The surface covered by this nanobody is a patch of strands and adjoining loops on a LITAF domain-containing protein from Secundilactobacillus pentosiphilus. It mixes nonpolar side chains with glutamates, asparagines and accessible backbone. All structures and outcomes here are computed rather than measured, with each effect drawn from a comparison of predicted interfaces.

Target: MTETKEQQGCPYCHEPFKNLLVEPGIAEYITLTGNIYSLTTEIANFGFTNFPLSYCPCCGRKLGDHD

Starting binder: QVQLVETGGGLVQAGGSLRLSCATSGFSSNNYFTGWYRQAPGKERELVASIFANGNTAYADSVKGRFTISRDNAKNTISLEMNSLKPDDTAVYYCNIQSYDDYYYENWGQGTQVTVSS

This is the structural model for those sequences.
């Protein structure tokens, strides 16, 4: 499976991971920990949650299975 | 438990500037949220400026373009630079920090009073 040029350069699923959403009390962005990509939601005064991702929600790049 | 000490408040005329500082007991990592909140008499505490764990910032619409949040991990300080101050900015300002590496609990300092006269 071949990545497009947009997928290869997507700032949301490559470090340093641009935010998908930013408001004063909440941010969403992708994190990579131990080869697992996750959608991280950071919530002021609560903490954060992580939802594992197989594909980038912005560009559709398959995550974690190539290379 | 993180200790928070806010300083830099005072009385200024409308249009003036202040720089608030928040001294913290420090963190062993960069995985934390930082916010400046304010509370005017009879109102709820309002989050006005944020730095997220990834380093990005966000601001309430009421302060955008006038306030700048920053942090200096080497000095364990968080700052709020306030420009073009308005009487409506009058409040007690609090910093708050939440580490994602530990079990967290909300922790508030005494705050610092900002009073903007017309």
């Amino acid at each position: 499976m071949t990545e497009t040029k947009e997928q290869q350069g997507c700032p949301y699923c490559h470090e340093p991971f641009k935010n998908l959403l930013v408001e004063p009390g909440i941010a969403e962005y992708i994190t990579l920990t131990g080869n697992i990509y996750s959608l991280t939601t950071e919530i002021a005064n609560f903490g954060f949650t992580n939802f594992p991702l197989s594909y980038c929600p912005c560009c559709g790049r398959k995550l974690g299975d190539h290379d | 438990q993180v200790q928070l000490v806010e300083t830099g408040g005072g009385l200024v005329q409308a249009g003036g500037s202040l720089r608030l500082s928040c001294a913290t007991s420090g963190f062993s990592s960069n995985n934390y949220f930082t916010g400046w909140y304010r509370q005017a008499p009879g109102k709820e505490r309002e989050l006005v400026a944020s730095i997220f764990a990834n380093g990005n910032t966000a601001y309430a619409d009421s302060v955008k373009g006038r306030f700048t949040i920053s942090r200096d991990n080497a000095k364990n300080t968080i700052s709020l630079e306030m420009n073009s101050l308005k009487p409506d900015d009058t409040a007690v300002y609090y910093c708050n920090i939440q580490s994602y590496d530990d079990y967290y609990y909300e922790n508030w300092g005494q705050g610092t009073q900002v009073t903007v006269s017309s």

At the outset, the binder's CDR2 loop lays F52 against target G25, I26, A27 and E42, while its N54 and N56 hydrogen-bond to target N19. From CDR1, F33 rests on target A44. In CDR3, Q98 bonds to the backbone of target N45, and Y100 bonds to target E42 while lying against G47 and F48. Each step makes swaps in the working design, the best binder so far.

## Step 1: Positions 33, 50 and 52

Swapping F to I at position 33, S to A at position 50 and F to Y at position 52 reduces predicted binding. No reliable pose emerges. Alanine lacks the hydroxyl that bonded to the backbone of target P24, but its share of the loss is unknown.

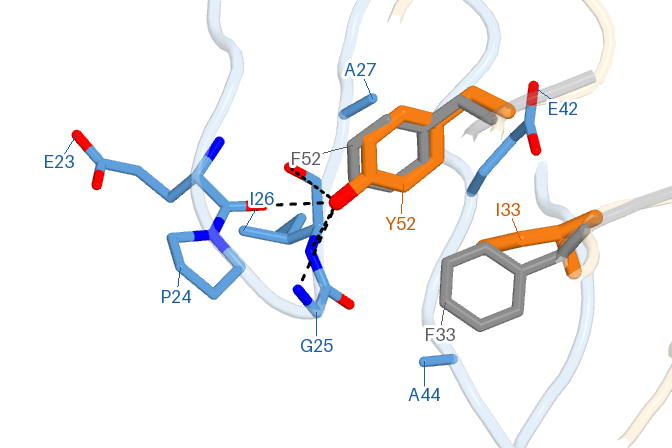
F to Y at position 52 and F to I at position 33 (old side chains gray, new orange), with target I26, E42 and A44 (blue). Throughout, dashed lines are the polar contacts of just the one model drawn; only those that persist from model to model count as bonds in the text.

## Step 2: Positions 52, 54 and 59

Introduced together, F to V at position 52, N to V at position 54 and Y to M at position 59 are a predicted setback. The variant cannot be placed with confidence. The valines remove both the ring over target G25 to A27 and the amide bonded to target N19.

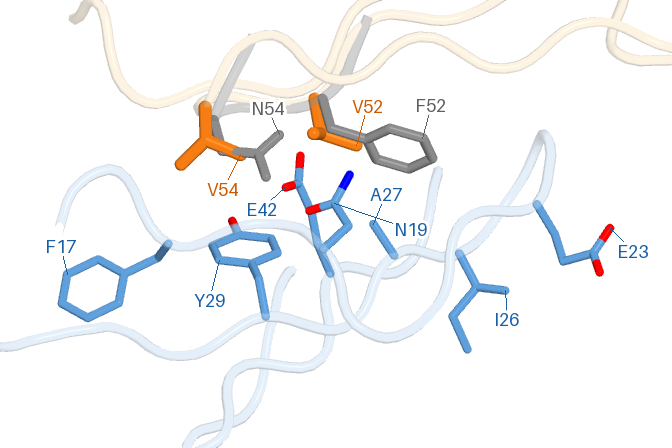
F to V at position 52 and N to V at position 54, overlaid on the earlier pose near target N19 and A27.

## Step 3: Positions 33, 54 and 104

With F to L at position 33, N to H at position 54 and Y to K at position 104, the binder is expected to bind less avidly. Its pose is uncertain. Binder Y104 had no steady contact, so disturbance at target A44, N19 or Y29 seems the likelier cause.

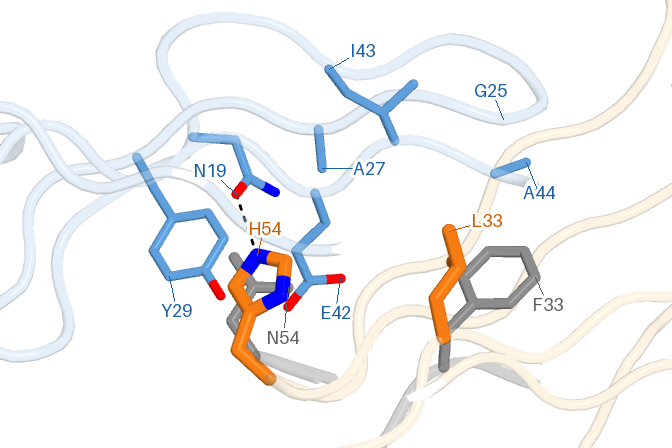
N to H at position 54 and F to L at position 33, with target N19, Y29 and A44.

## Step 4: Position 52

F to S at position 52 produces looser predicted binding. Although the pose is unresolved, this lone swap suggests that the ring matters: small, polar serine can hardly cover the same stretch of target. The starting binder remains the working design.

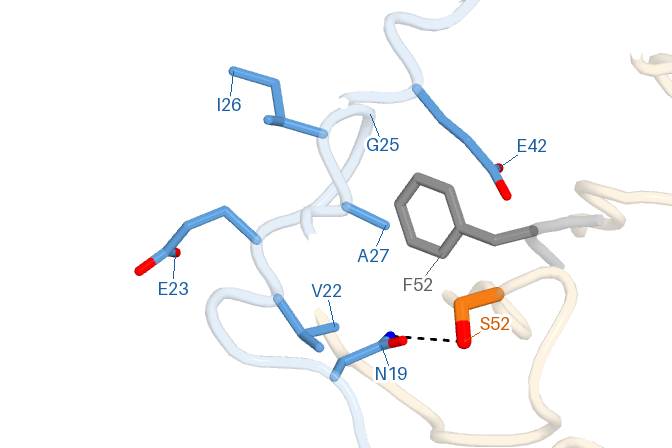
F to S at position 52, beside target G25, I26 and A27.

## Step 5: Position 53

Consider A to M at position 53, which greatly improves modelled binding. The backbone hydrogen bond to target E42 persists, and the longer side chain now lies against target E42 and F48. Flexible methionine probably fills space that alanine left empty. Binder N31 also reaches target F48, and binder N56 bonds to the backbone of target F17. The swap is carried forward.

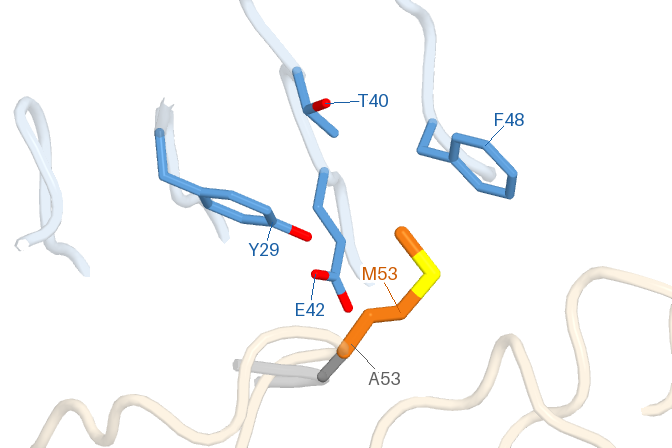
A to M at position 53, with target E42 and F48.

## Step 6: Positions 52, 58 and 59

Owing to F to L at position 52, A to G at position 58 and Y to H at position 59, the predicted complex weakens sharply and has no dependable pose. Binder A58 and Y59 only grazed the target, making the lost ring a suspect, though glycine may also loosen the backbone.

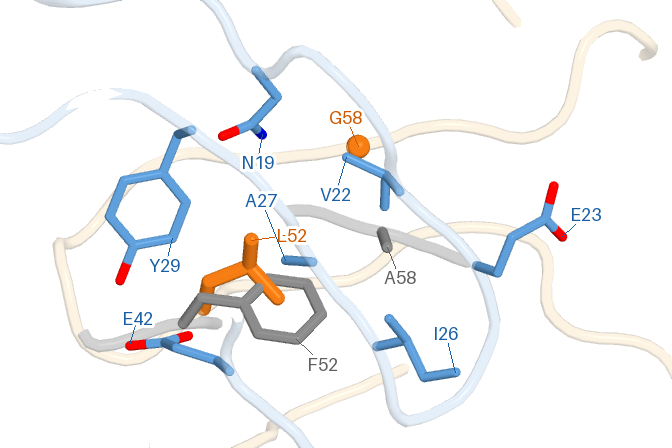
F to L at position 52 and A to G at position 58, near target V22, E23 and I26.

## Step 7: Positions 33, 56 and 106

What F to Y at position 33, N to S at position 56 and E to S at position 106 do to predicted binding is improve it. Binder Y33 still rests on target A44, and binder S106 has no steady contact. Binder S56 keeps the bond to target N19 but gives up the packing there and the bond to target F17.

Nearby, binder F52 and A58 settle against target V22, and binder S50 shifts its bond from the backbone of target P24 to G25. The shorter serine may let CDR2 seat closer. Binder N31 leaves target F48, but all three swaps are kept.

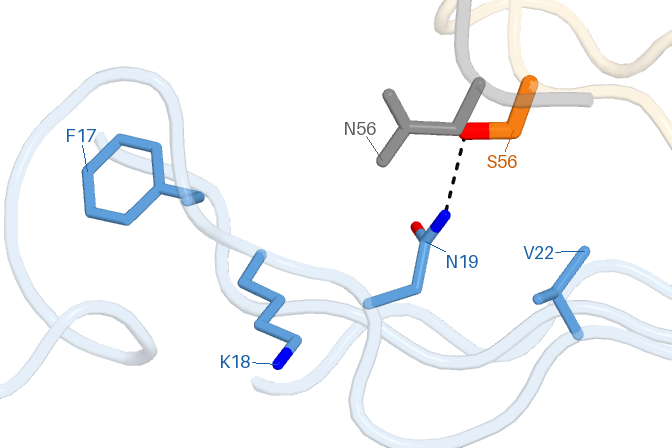
N to S at position 56, with target F17, N19 and V22.

## Step 8: Positions 28, 98 and 104

Introduced together, S to T at position 28, Q to D at position 98 and Y to F at position 104 are predicted to be neutral. Aspartate retains the bond to the backbone of target N45 without glutamine's packing on A44 and N45. Binder T28 and F104 make no lasting contact, and the working design stands.

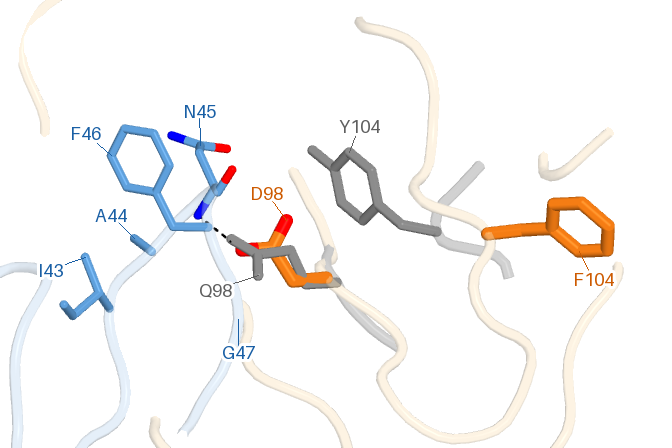
Q to D at position 98 and Y to F at position 104, near target A44 and N45.

## Step 9: Position 99

The binder with S to Y at position 99 is expected to bind about as avidly as the working design. Neither side chain engages the target steadily, although binder Q98 gains a bond to target N45. The swap is set aside.

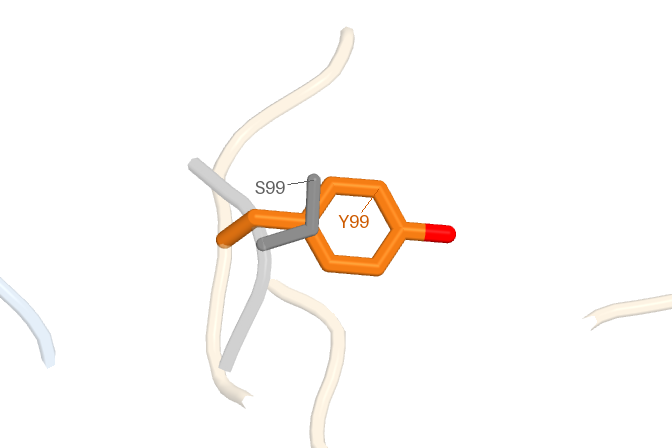
S to Y at position 99, with no target residue close enough to draw.

## Step 10: Positions 54, 59 and 100

N to F at position 54, Y to I at position 59 and Y to K at position 100 produce much looser predicted binding. The pose shifts. Phenylalanine still meets target Y29 but cannot bond to N19, while lysine keeps target F48 and loses E42 and G47. The missing hydrogen bonds plausibly contribute, since position 59 only brushes target P24 either way.

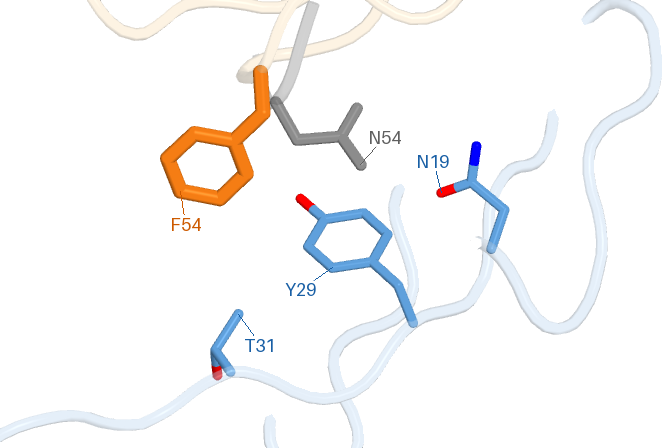
N to F at position 54, with target N19 and Y29.

## Step 11: Position 98

Consider Q to D at position 98 alone, which leaves modelled binding about the same and is not kept. Aspartate only skims target N45 and F46, suggesting that glutamine's packing and its bond to the N45 backbone add little in this setting.

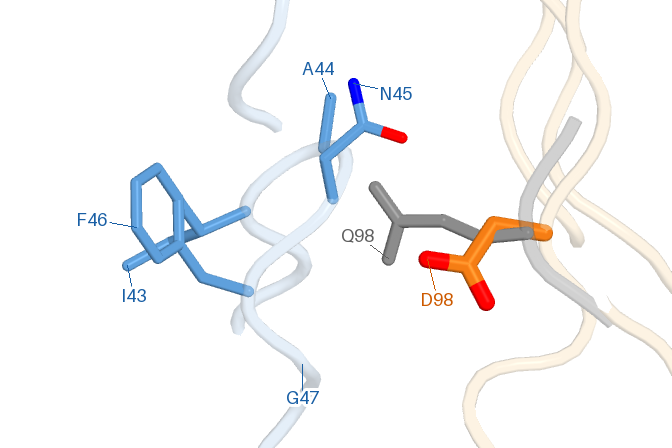
Q to D at position 98, beside target A44, N45 and F46.

## Step 12: Position 56

Owing to S to N at position 56, the predicted complex weakens greatly. Asparagine keeps the bond to target N19 and packs against it again, yet binder A58 loses target V22. This reversal isolates serine as useful among the swaps of step 7, perhaps because extra bulk here holds neighbouring residues off the target.

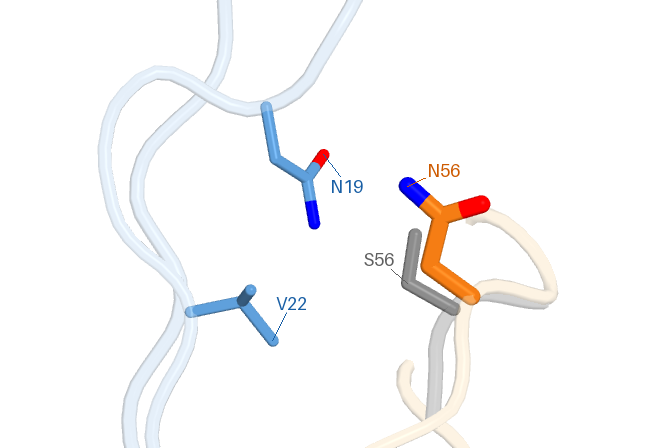
S to N at position 56, with target N19 and V22.

## Step 13: Positions 33, 58 and 100

The computed effect of Y to R at position 33, A to F at position 58 and Y to N at position 100 is a steep drop in binding. No trustworthy pose remains. Rings that covered target A44, G47 and F48 are gone, and phenylalanine may crowd target V22 to P24, but these effects cannot be separated.

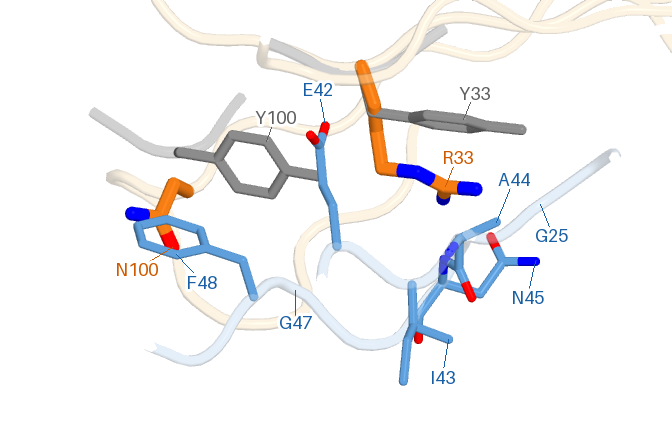
Y to R at position 33 and Y to N at position 100, overlaid on the earlier pose near target A44 and F48.

## Step 14: Positions 54, 56 and 104

In this binder, N to I at position 54, S to Y at position 56 and Y to Q at position 104 are a major predicted setback. The pose is uncertain. Target N19 probably loses its partners, as isoleucine's side chain cannot hydrogen-bond and tyrosine holds its hydroxyl much farther out than serine.

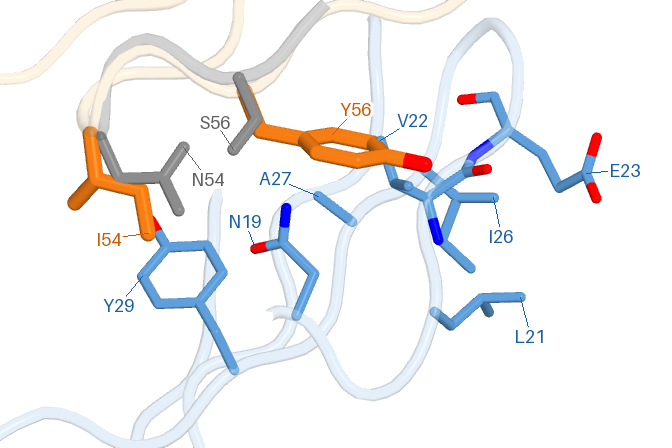
N to I at position 54 and S to Y at position 56, overlaid on the earlier pose near target N19 and Y29.

## Step 15: Positions 98, 99 and 104

With Q to D at position 98, S to Y at position 99 and Y to F at position 104, the binder is expected to bind more avidly. Binder D98 bonds to both the backbone and side chain of target N45, which also gains bonds from binder N96 and S106. Where tyrosine only grazed target N45, phenylalanine lies along N45, F46 and G47.

Binder Y99 still has no steady contact, so it may act by shaping CDR3. Because these swaps were neutral in steps 8, 9 and 11, the gain appears cooperative. All three enter the working design.

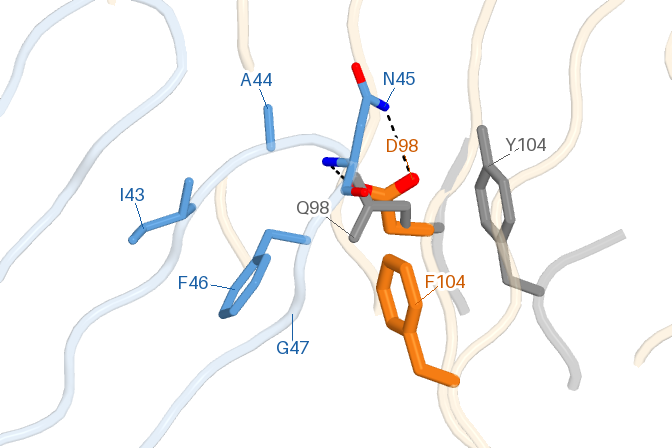
Q to D at position 98 and Y to F at position 104, with target N45, F46 and G47.

## Step 16: Positions 50, 52 and 53

S to R at position 50, F to Y at position 52 and M to T at position 53 produce far looser predicted binding. Tyrosine adds bonds to the backbone of target E23 and I26, and threonine to target Y29 and E42. However, threonine misses target F48, and arginine trades the bond to target G25 for contact with A44, which binder Y33 abandons. The new polar contacts apparently cannot repay these losses.

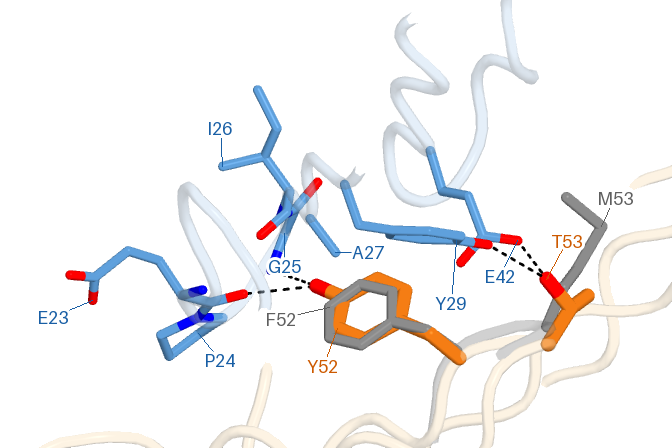
F to Y at position 52 and M to T at position 53, with target E23, I26, Y29 and E42.

## Step 17: Position 52

Consider F to V at position 52, which greatly worsens modelled binding. Valine keeps target A27 and E42 but no longer reaches V22, G25 or I26, so it seems too short for the site. Binder A58 also loses target V22, and binder D98 its bonds to target N45.

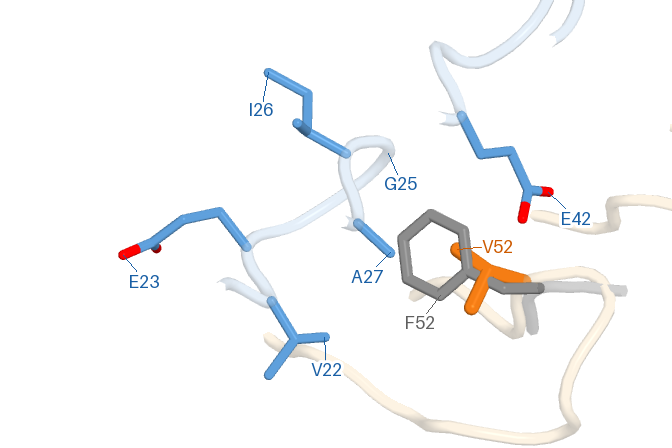
F to V at position 52, with target V22, A27 and E42.

## Step 18: Position 52

Owing to F to L at position 52, the predicted complex becomes much weaker. Leucine preserves most of the ring's contacts, but both it and binder A58 miss target V22, and CDR3 loosens around target N45. Nonpolar character alone appears insufficient without the ring's reach and flat shape.

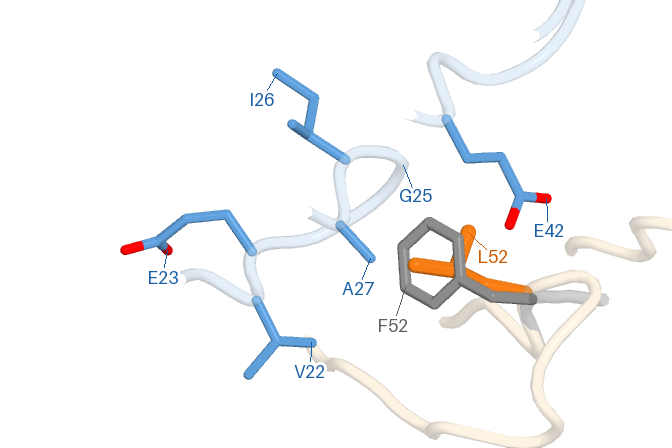
F to L at position 52, with target V22, G25 and I26.

## Step 19: Position 98

What D to L at position 98 does to predicted binding is reduce it sharply. Leucine touches target G47 but forfeits aspartate's bonds to target N45, and binder Y37 and N96 lose theirs too. Aspartate probably holds this polar network together.

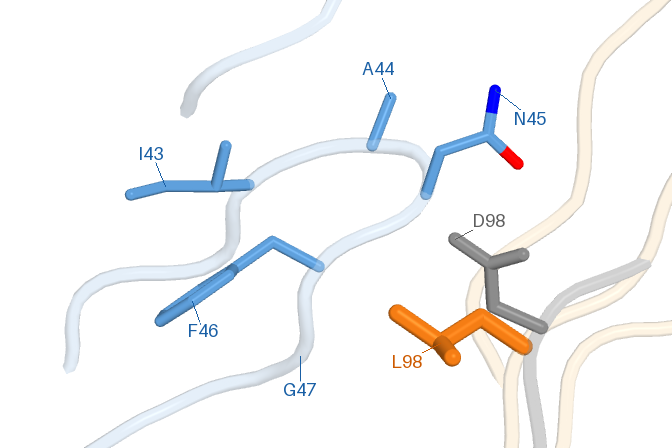
D to L at position 98, with target N45 and G47.

## The resulting design

The best design overall is that of step 15, predicted to bind far better than the start. It carries the new residues Y33, M53, S56, D98, Y99, F104 and S106, and its interface is modelled with confidence.

Final binder: QVQLVETGGGLVQAGGSLRLSCATSGFSSNNYYTGWYRQAPGKERELVASIFMNGSTAYADSVKGRFTISRDNAKNTISLEMNSLKPDDTAVYYCNIDYYDDYFYSNWGQGTQVTVSS

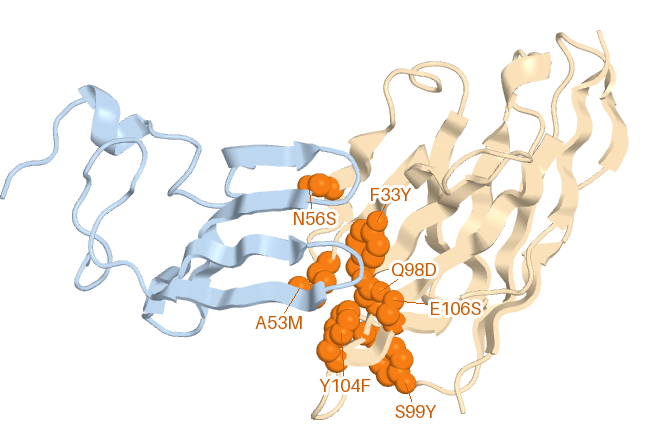
The final complex, with the target pale blue, the binder pale orange and side chains that differ from the start as orange spheres.

## What this target wants

In CDR2, the predictions favor phenylalanine at position 52, spanning target V22, G25 to A27 and E42, and a long nonpolar methionine at 53 that reaches target F48. Target N19 suits compact polar partners, asparagine at 54 and serine at 56, with binder A58 close against target V22.

In CDR3, they favor D98, Y99 and F104 as a set, which surrounds target N45 with hydrogen bonds and aromatic packing. Rings at binder positions 33 and 100 and serine at 50 also seem worth keeping, although that evidence comes only from combined swaps.

The predictions argue against smaller or aliphatic residues at 52, asparagine at 56 and leucine at 98, and against adding hydrogen bonds at the expense of established packing.